User: How does a small protein hold on to a site made mostly of loops, where glycines and prolines offer few polar side chains to pair with? The target is a C40 family peptidase from an unclassified Streptomyces, possibly just one domain of it, and the binder is a 66-residue minibinder.

Target sequence: MPTAADEAVRRVGSPSATKAHKALVFARAQIGKPYVWGASGPGSYDCSGLTQAAWKAAGVALPRSTRDQSGAGTTVPLTEALPGDLVFFHDPCDPLGEVGHVGVYAGHGMMIHAPEPGAYVREDPVHHDGAPAVHHVVRPA

Starting binder: PIRINVEALFSPAQLAEFERFLRRRGVRPEALRDPAIGDIIFQFSREDFERNRREIYREKRRLVSR

This is the structural model for those sequences.
């Protein structure tokens, strides 16, 4: 069966689709690497370090911080998210409603992310029990 | 164990403040070097990190966001 990465490749005729495919392929290859707060590769990542590294592999420079990444592209509705898009989440400890986490959308309601200290890069549903609410989605390229 | 790359997160001055914060809370992480990139990593016991999780997140936000 085709993967989300294979489906992204089949979005032919767009340089943006090719970049999104490369970013997602990179992110998927990082599954199993440890979360280290402040890390941006190659051996470990935090949430925005992973997204930054994935898009760097696609030739797109993202800012380092989750907050700055949340404005680094075109905002799209979650219902229109495509593989490679960045999914941002509310920080549940921030009364101002700022973003606190980011993952790489993998299609079919799934994302690849570096979740939190003590965990590893993995694929999770965008909506799962205990997850912060989705804030918005950004398409970097 | 719980790891924080303190060289990537903080300027030297911010790191000094973070270290003072940890001392005030009685938390003494092990300092290691990341073998791939050479950065200083603070490694916490899970118990120490979880007991202080909220305060550590708040202090990082305070130091880096200003």
């Amino acid at each position: 069966m085709p993967t989300a990465a294979d489906e992204a490749v089949r979005r032919v005729g767009s340089p943006s689709a090719t970049k999104a495919h490369k970013a997602l392929v990179f992110a998927r290859a990082q599954i199993g690497k440890p979360y280290v707060w402040g890390a941006s590769g190659p051996g470990s990542y935090d949430c925005s370090g992973l997204t930054q590294a994935a898009w760097k592999a696609a030739g797109v420079a993202l800012p380092r911080s989750t907050r700055d990444q949340s404005g680094a592209g075109t905002t799209v509705p979650l219902t229109e998210a495509l593989p490679g898009d960045l999914v941002f989440f509310h920080d549940p400890c921030d009364p101002l409603g700022e973003v606190g986490h980011v993952g790489v959308y993998a299609g079919h309601g799934m994302m690849i992310h570096a979740p939190e200290p003590g965990a590893y890069v993995r694929e999770d549903p965008v909506h799962h029990d205990g997850a912060p609410a989705v804030h918005h989605v950004v398409r970097p390229a | 164990p719980i790891r924080i790359n303190v060289e990537a997160l903080f300027s030297p001055a911010q790191l000094a403040e973070f270290e003072r914060f940890l001392r005030r809370r009685g938390v003494r992480p092990e300092a290691l070097r990341d073998p791939a990139i050479g950065d200083i990593i603070f490694q916490f016991s899970r118990e120490d990190f979880e007991r202080n999780r909220r305060e550590i997140y708040r202090e990082k936000r305070r130091l880096v966001s200003r």

Reply: The available handles include exposed backbone, a tryptophan ring and a few charges. In the starting model, the binder's first strand runs along target Val36, Trp37 and Gly38, while its second helix reaches target Trp37, Asp91, Glu116 and Pro117. All structures here are modeled, so every effect on binding is a prediction and not a measurement. Each step is compared with the incumbent, the best design so far.

User: Binder Ile4, in the first strand, packs on target Trp37. Is the I4Y variant worth pursuing for binding?

Reply: No, it is predicted to bind worse, and it has no reliable pose. Tyrosine's long, rigid ring may not fit where the compact isoleucine meets the tryptophan.

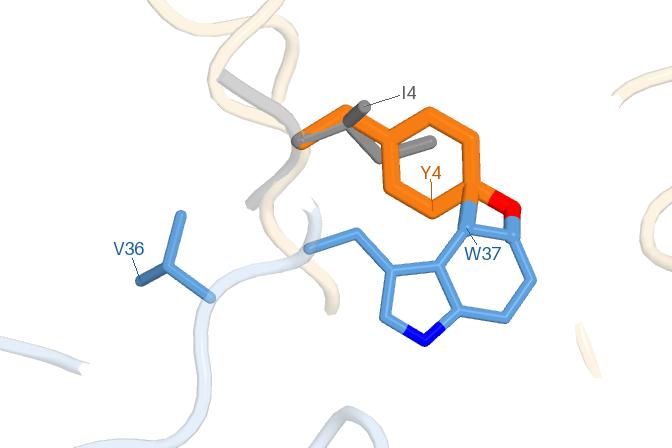
I4Y near target Val36 and Trp37, with the old side chain in gray, the new one in orange and target residues in blue. Here and below, any dashes link polar atoms that lie close in one sampled model; the text goes by what most predictions agree on, which may be fewer bonds.

User: Binder Arg53, in the second helix, forms a salt bridge with target Glu116. Would R53M strengthen how the binder grips the target?

Reply: No, the predicted grip weakens, and the binder's placement becomes uncertain. Methionine keeps a long, flexible chain but has no charge, which suggests that pairing with the glutamate matters.

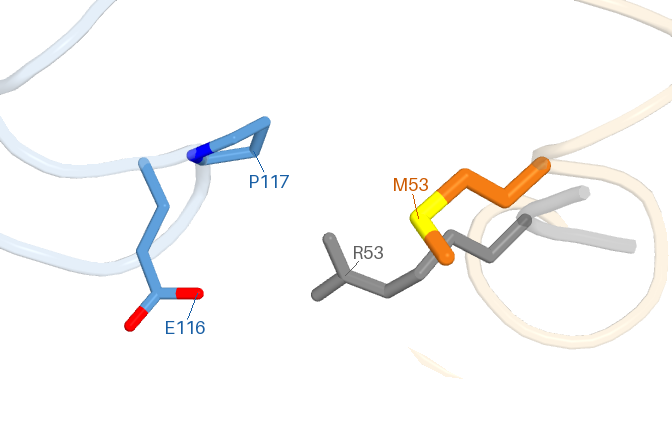
R53M beside target Glu116 and Pro117.

User: Binder Leu9, in the loop after the first strand, rests on target Trp37 and Gly38. Is L9Q predicted to be the better binder here?

Reply: No, it is predicted to be worse, with no dependable pose. A polar amide is probably a poor substitute for leucine against the tryptophan, since burying it costs hydrogen bonds to water.

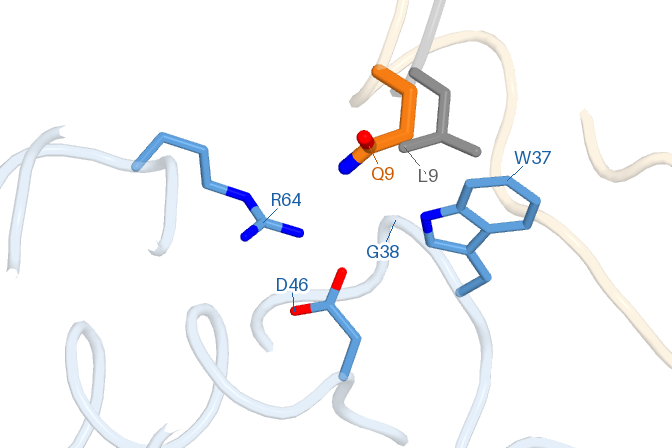
L9Q with target Trp37, Gly38, Asp46 and Arg64.

User: Binder Lys60, in the second helix, also lies against target Trp37. Is K60A worth pursuing?

Reply: Yes, it is predicted to bind better and becomes the incumbent. Ala60 still packs on the tryptophan, although binder Ala8 loses its packing on target Gly38. A methyl group may supply enough contact without the cost of confining a long, charged side chain.

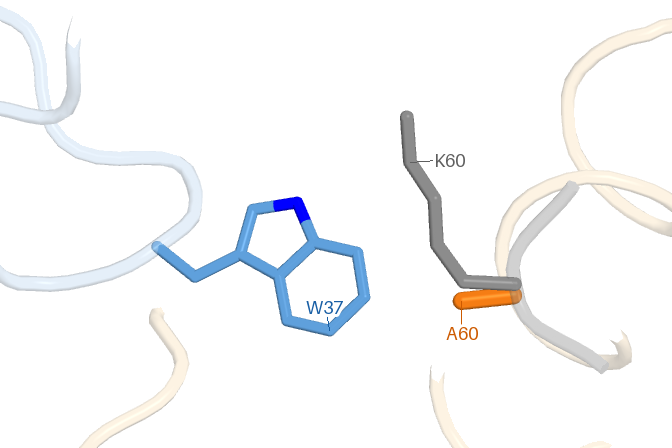
K60A next to target Trp37.

User: Binder Ile37, in a loop, only grazes target Gly41 and Pro42, and binder Arg61, in the second helix, forms a salt bridge with target Asp91. Would I37K+R61H strengthen the grip?

Reply: No, predicted binding stays roughly where it was, so the incumbent stands. Binder Lys37 hydrogen-bonds to the backbone of target Gly41, while His61 gives up the salt bridge and just brushes target Trp37. A gain and a loss may cancel, or neither may matter much.

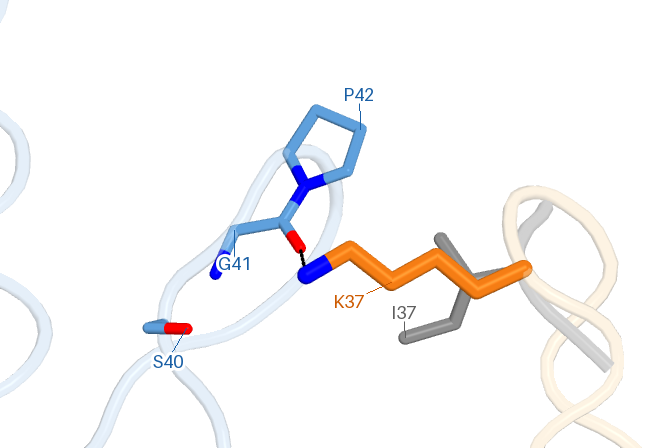
I37K near target Ser40, Gly41 and Pro42.

User: Binder Ala31, in the second strand, has no stable contact with the target. Is A31T predicted to be the better binder?

Reply: Yes, it is predicted to be better and joins K60A in the incumbent. Thr31 makes no lasting contact either, so the interface doesn't explain the gain. Threonine's branched side chain generally suits strands and may steady the binder's fold.

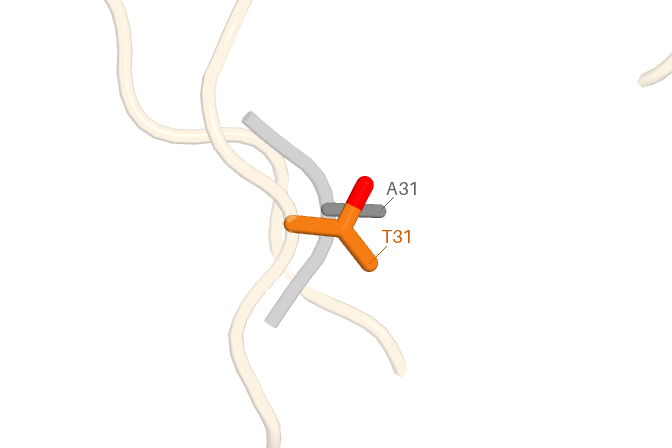
A31T, with no target residue close enough to be drawn.

User: Binder Ile4 still packs on target Trp37 in this incumbent. Is I4Y worth pursuing on this background?

Reply: No, it is predicted to bind far worse. The binder shifts, and Tyr4 hydrogen-bonds to target Glu116 and Arg122 while packing on target Glu116, Gly118 and Ala119. These contacts belong to a different pose and seem not to make up for leaving the original one.

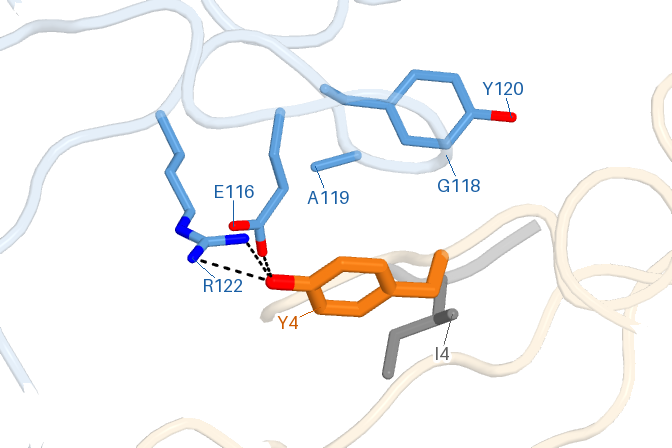
I4Y with target Glu116, Gly118, Ala119, Tyr120 and Arg122, with the old binder laid onto the new pose.

User: Binder Tyr57, in the second helix, packs on target Trp37. Would Y57E strengthen the grip?

Reply: No, the modeled grip weakens. Glu57 still touches the tryptophan, but a smaller, charged side chain probably covers it less well than an aromatic ring does.

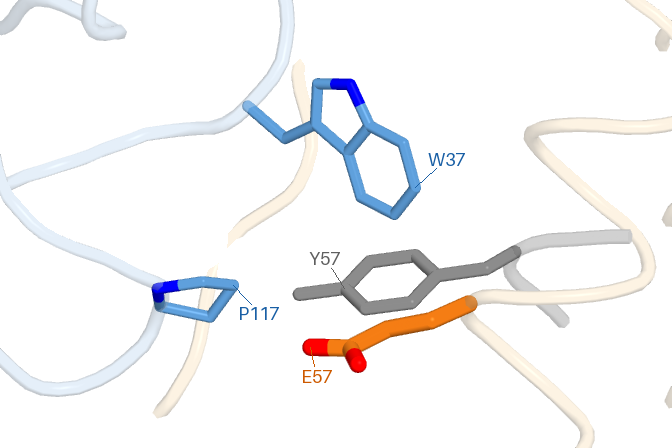
Y57E beside target Trp37 and Pro117.

User: Binder Asn5, in the first strand, makes a backbone-to-backbone hydrogen bond with target Trp37 and packs on target Gly38. Binder Asp39, in the third strand, has no stable target contact. Is N5A+D39N predicted to be the better binder?

Reply: No, it is predicted to be far worse, and no trustworthy pose emerges. Position 5 is the natural suspect because it lies at the interface, but this step cannot separate the two mutations.

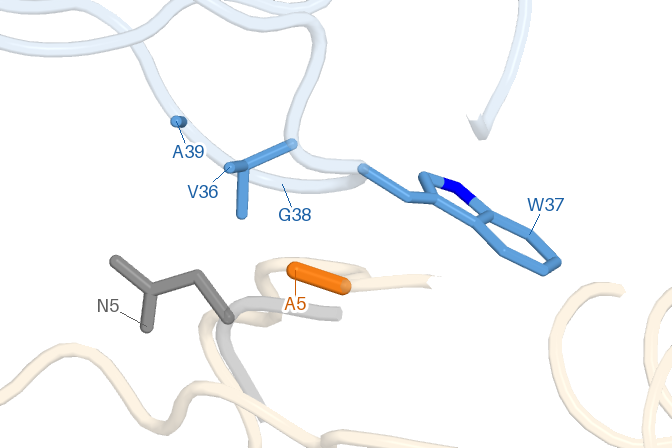
N5A near target Val36, Trp37, Gly38 and Ala39, with the variant laid onto the earlier design's pose.

User: Binder Val64, near the end of the second helix, makes no lasting contact with the target. Is V64E worth pursuing?

Reply: Yes, it is predicted to bind better, and the incumbent takes it on. Binder Glu64 has no steady target contact either, so any explanation is indirect. Glutamate suits a helix better than valine does, and it might pair with the binder's nearby arginines.

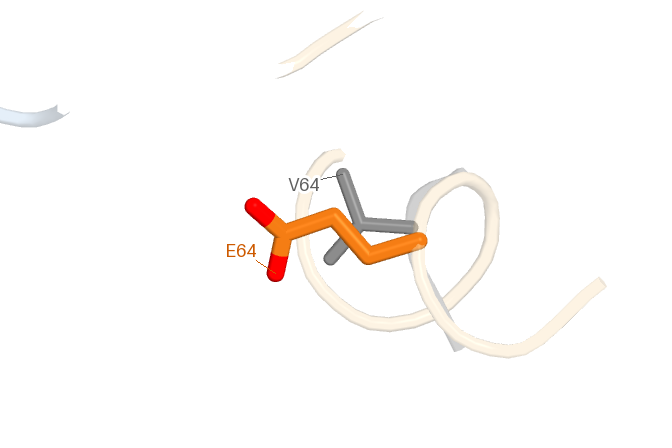
V64E, with no target residue near enough to show.

User: Binder Tyr57 and Ala60 both pack on target Trp37 from the second helix. Would Y57R+A60K strengthen the grip?

Reply: No, the predicted grip weakens greatly, and the pose is no longer reliable. The pair removes an aromatic ring and brings two long, positive side chains to the tryptophan. Lysine has already fared worse than alanine at position 60, but how much each mutation costs here is unknown.

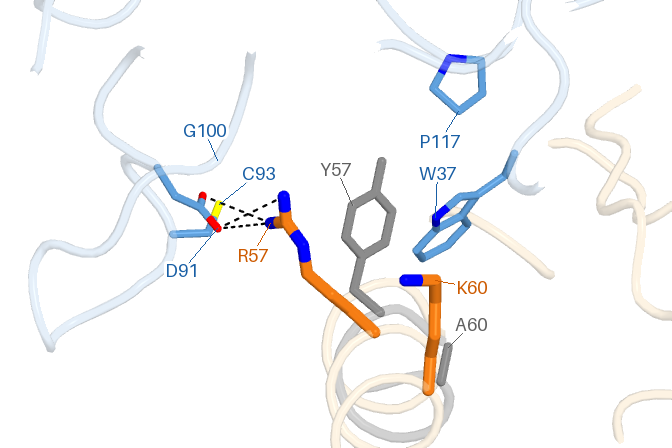
Y57R+A60K with target Trp37, Asp91, Cys93, Gly100 and Pro117.

User: Back to binder Leu9, the loop residue on target Trp37 and Gly38. Is L9F predicted to be the better binder?

Reply: No, it is predicted to be far worse, with no dependable placement. Since both polar glutamine and hydrophobic phenylalanine lose out, this spot probably needs leucine's size and shape as well as its nonpolar character.

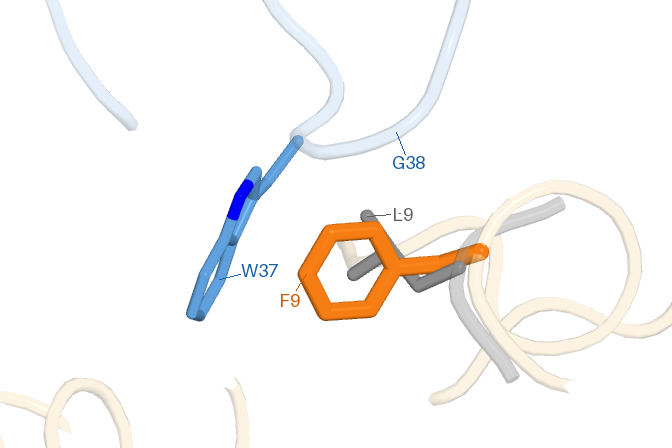
L9F beside target Trp37 and Gly38.

User: Binder Ile2, in the first strand, packs on target Pro117. Is I2L worth pursuing?

Reply: No, it is predicted to bind far worse. Leu2 still packs on the proline, so the contacts don't account for so large a drop. Isoleucine branches closer to the backbone, which may help hold the strand in shape or fit the proline more closely.

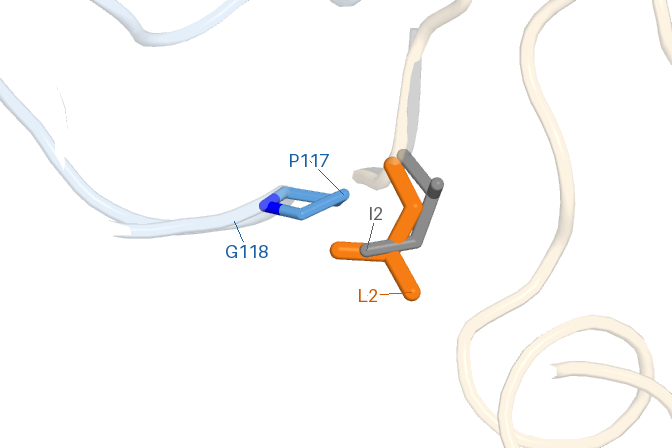
I2L next to target Pro117 and Gly118.

User: Binder Ala8, in the loop after the first strand, now makes only glancing contact with target Gly38. Would A8E strengthen the grip?

Reply: No, the computed grip weakens, even though Glu8 packs on that glycine and forms a salt bridge with target Arg64. The new pairing may not repay the cost of taking water from the charges or fitting a longer side chain into the loop.

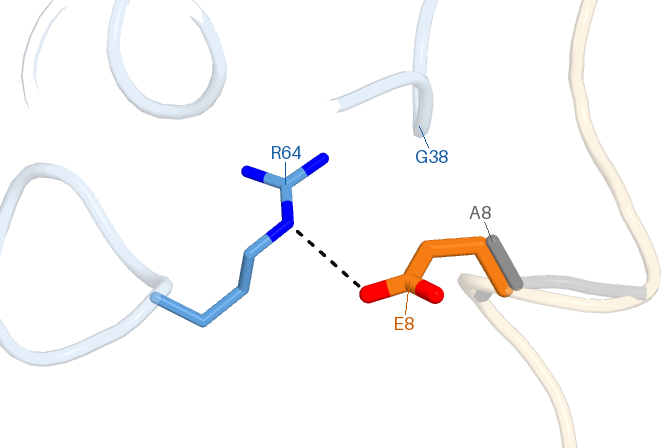
A8E with target Gly38 and Arg64.

User: At that same Ala8, with its light touch on target Gly38, is A8T predicted to be the better binder?

Reply: No, it is predicted to be worse. Thr8 packs on the glycine and hydrogen-bonds to its backbone. Both larger, more polar replacements add contacts yet fall behind, which suggests that this loop prefers a small, plain side chain.

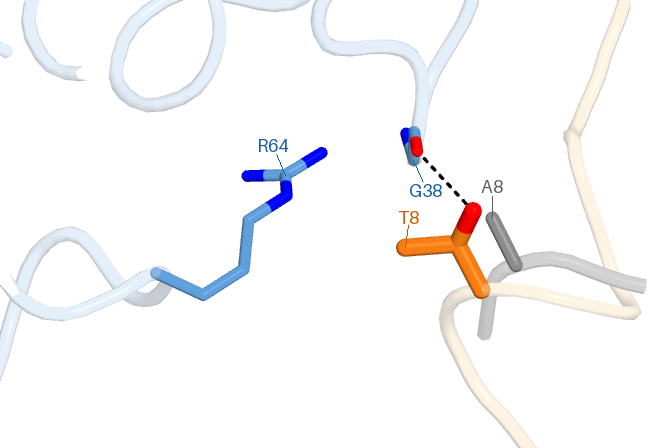
A8T with target Gly38 and Arg64.

User: Binder Asn5 holds its backbone hydrogen bond to target Trp37 and packs on target Gly38. Is N5S worth pursuing?

Reply: No, it is predicted to bind far worse. Ser5 keeps both contacts, but binder Ala36 no longer packs on target Pro42. The asparagine side chain may help organize the neighboring loop and seat the binder. That would also fit the result for N5A+D39N, though the contacts don't establish it.

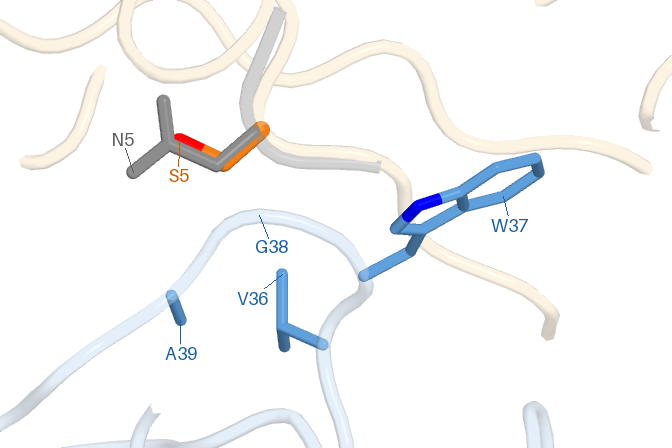
N5S near target Val36, Trp37, Gly38 and Ala39.

User: Binder Ala60 sits against target Trp37. Would A60L strengthen the grip?

Reply: No, the grip is predicted to weaken, although Leu60 still packs on the tryptophan. Alanine now outperforms both charged lysine and nonpolar leucine, so small size seems to be what counts, perhaps because it lets the helix approach closely.

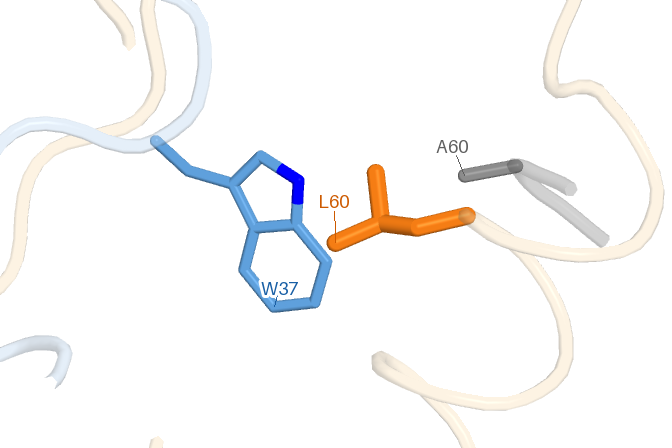
A60L next to target Trp37.

User: Binder Glu30, in the second strand, and Phe44, in the third, both lack stable target contacts. Is E30R+F44M predicted to be the better binder?

Reply: Yes, it is predicted to be better, and both mutations enter the incumbent. Neither new residue holds a contact with the target. Elsewhere, binder Arg46 gains a hydrogen bond to the backbone of target Gly118, and binder Arg53 regains the salt bridge with target Glu116 seen in the starting model. The pair may subtly reposition the second helix, but neither mutation can be credited alone.

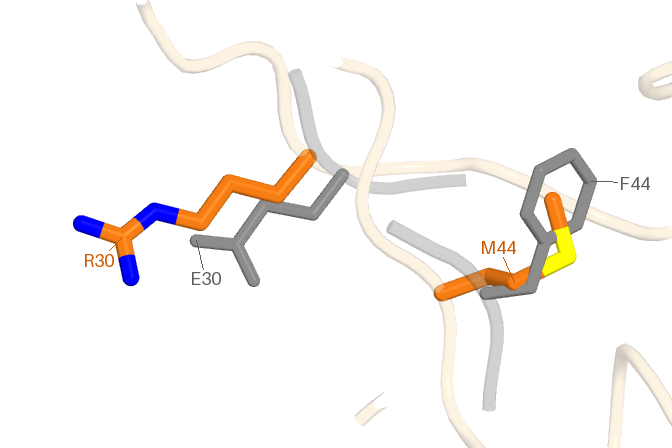
E30R+F44M, with no target residue close enough to be drawn.

User: With those mutations in place, binder Ile4 continues to pack on target Trp37. Is I4Y worth pursuing now?

Reply: No, it is predicted to bind far worse and has no reliable pose. Tyrosine loses on every background tried, which points to a local problem of fit that mutations elsewhere don't relieve.

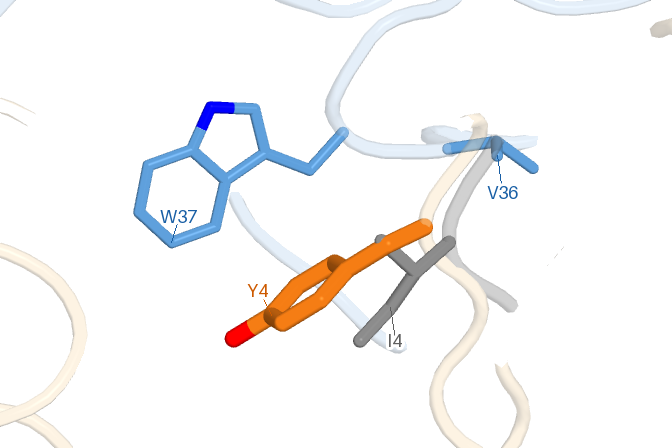
I4Y near target Val36 and Trp37.

User: Which design comes out best overall?

Reply: The one carrying E30R+A31T+F44M+K60A+V64E. It is predicted to bind far better than the start, and its interface is modeled with confidence. Of the mutated positions, only 60 is in steady contact with the target.

Final binder: PIRINVEALFSPAQLAEFERFLRRRGVRPRTLRDPAIGDIIFQMSREDFERNRREIYREARRLESR

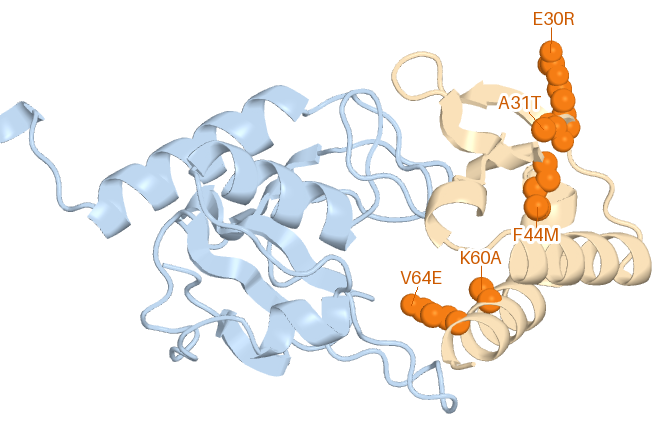
The whole final complex, with the target in pale blue, the binder in pale orange and the side chains that differ from the start as orange spheres.

User: So what does this target want from a binder?

Reply: The predictions favor a closely fitted, largely nonpolar surround for target Trp37. Binder Ile4, Leu9, Ile56, Tyr57 and Ala60 provide it, with branched aliphatic side chains preferred at 4 and 9, an aromatic ring at 57 and a small residue at 60. Binder Arg3 and Asn5 hydrogen-bond to that tryptophan backbone to backbone, and position 5 favors asparagine even though serine can make the same bond.

On the neighboring target loop, binder Ile2 and Phe49 pack on Pro117, binder Arg53 supplies a positive charge for Glu116, and binder Arg46 reaches the backbone of Gly118. Binder Ala36 adds a contact with target Pro42. Binder Arg61 ends up near the like charge of target Arg67, a possible weak spot.

The predictions argue against aromatic rings at binder positions 4 and 9, polar replacements at 9 and 57, bulk at 8 and 60, a neutral side chain at 53, and even the swap to leucine at 2. An added hydrogen bond or salt bridge is no guarantee of improvement. They favor keeping the fitted contacts intact and seeking further gains in the parts of the binder that support them.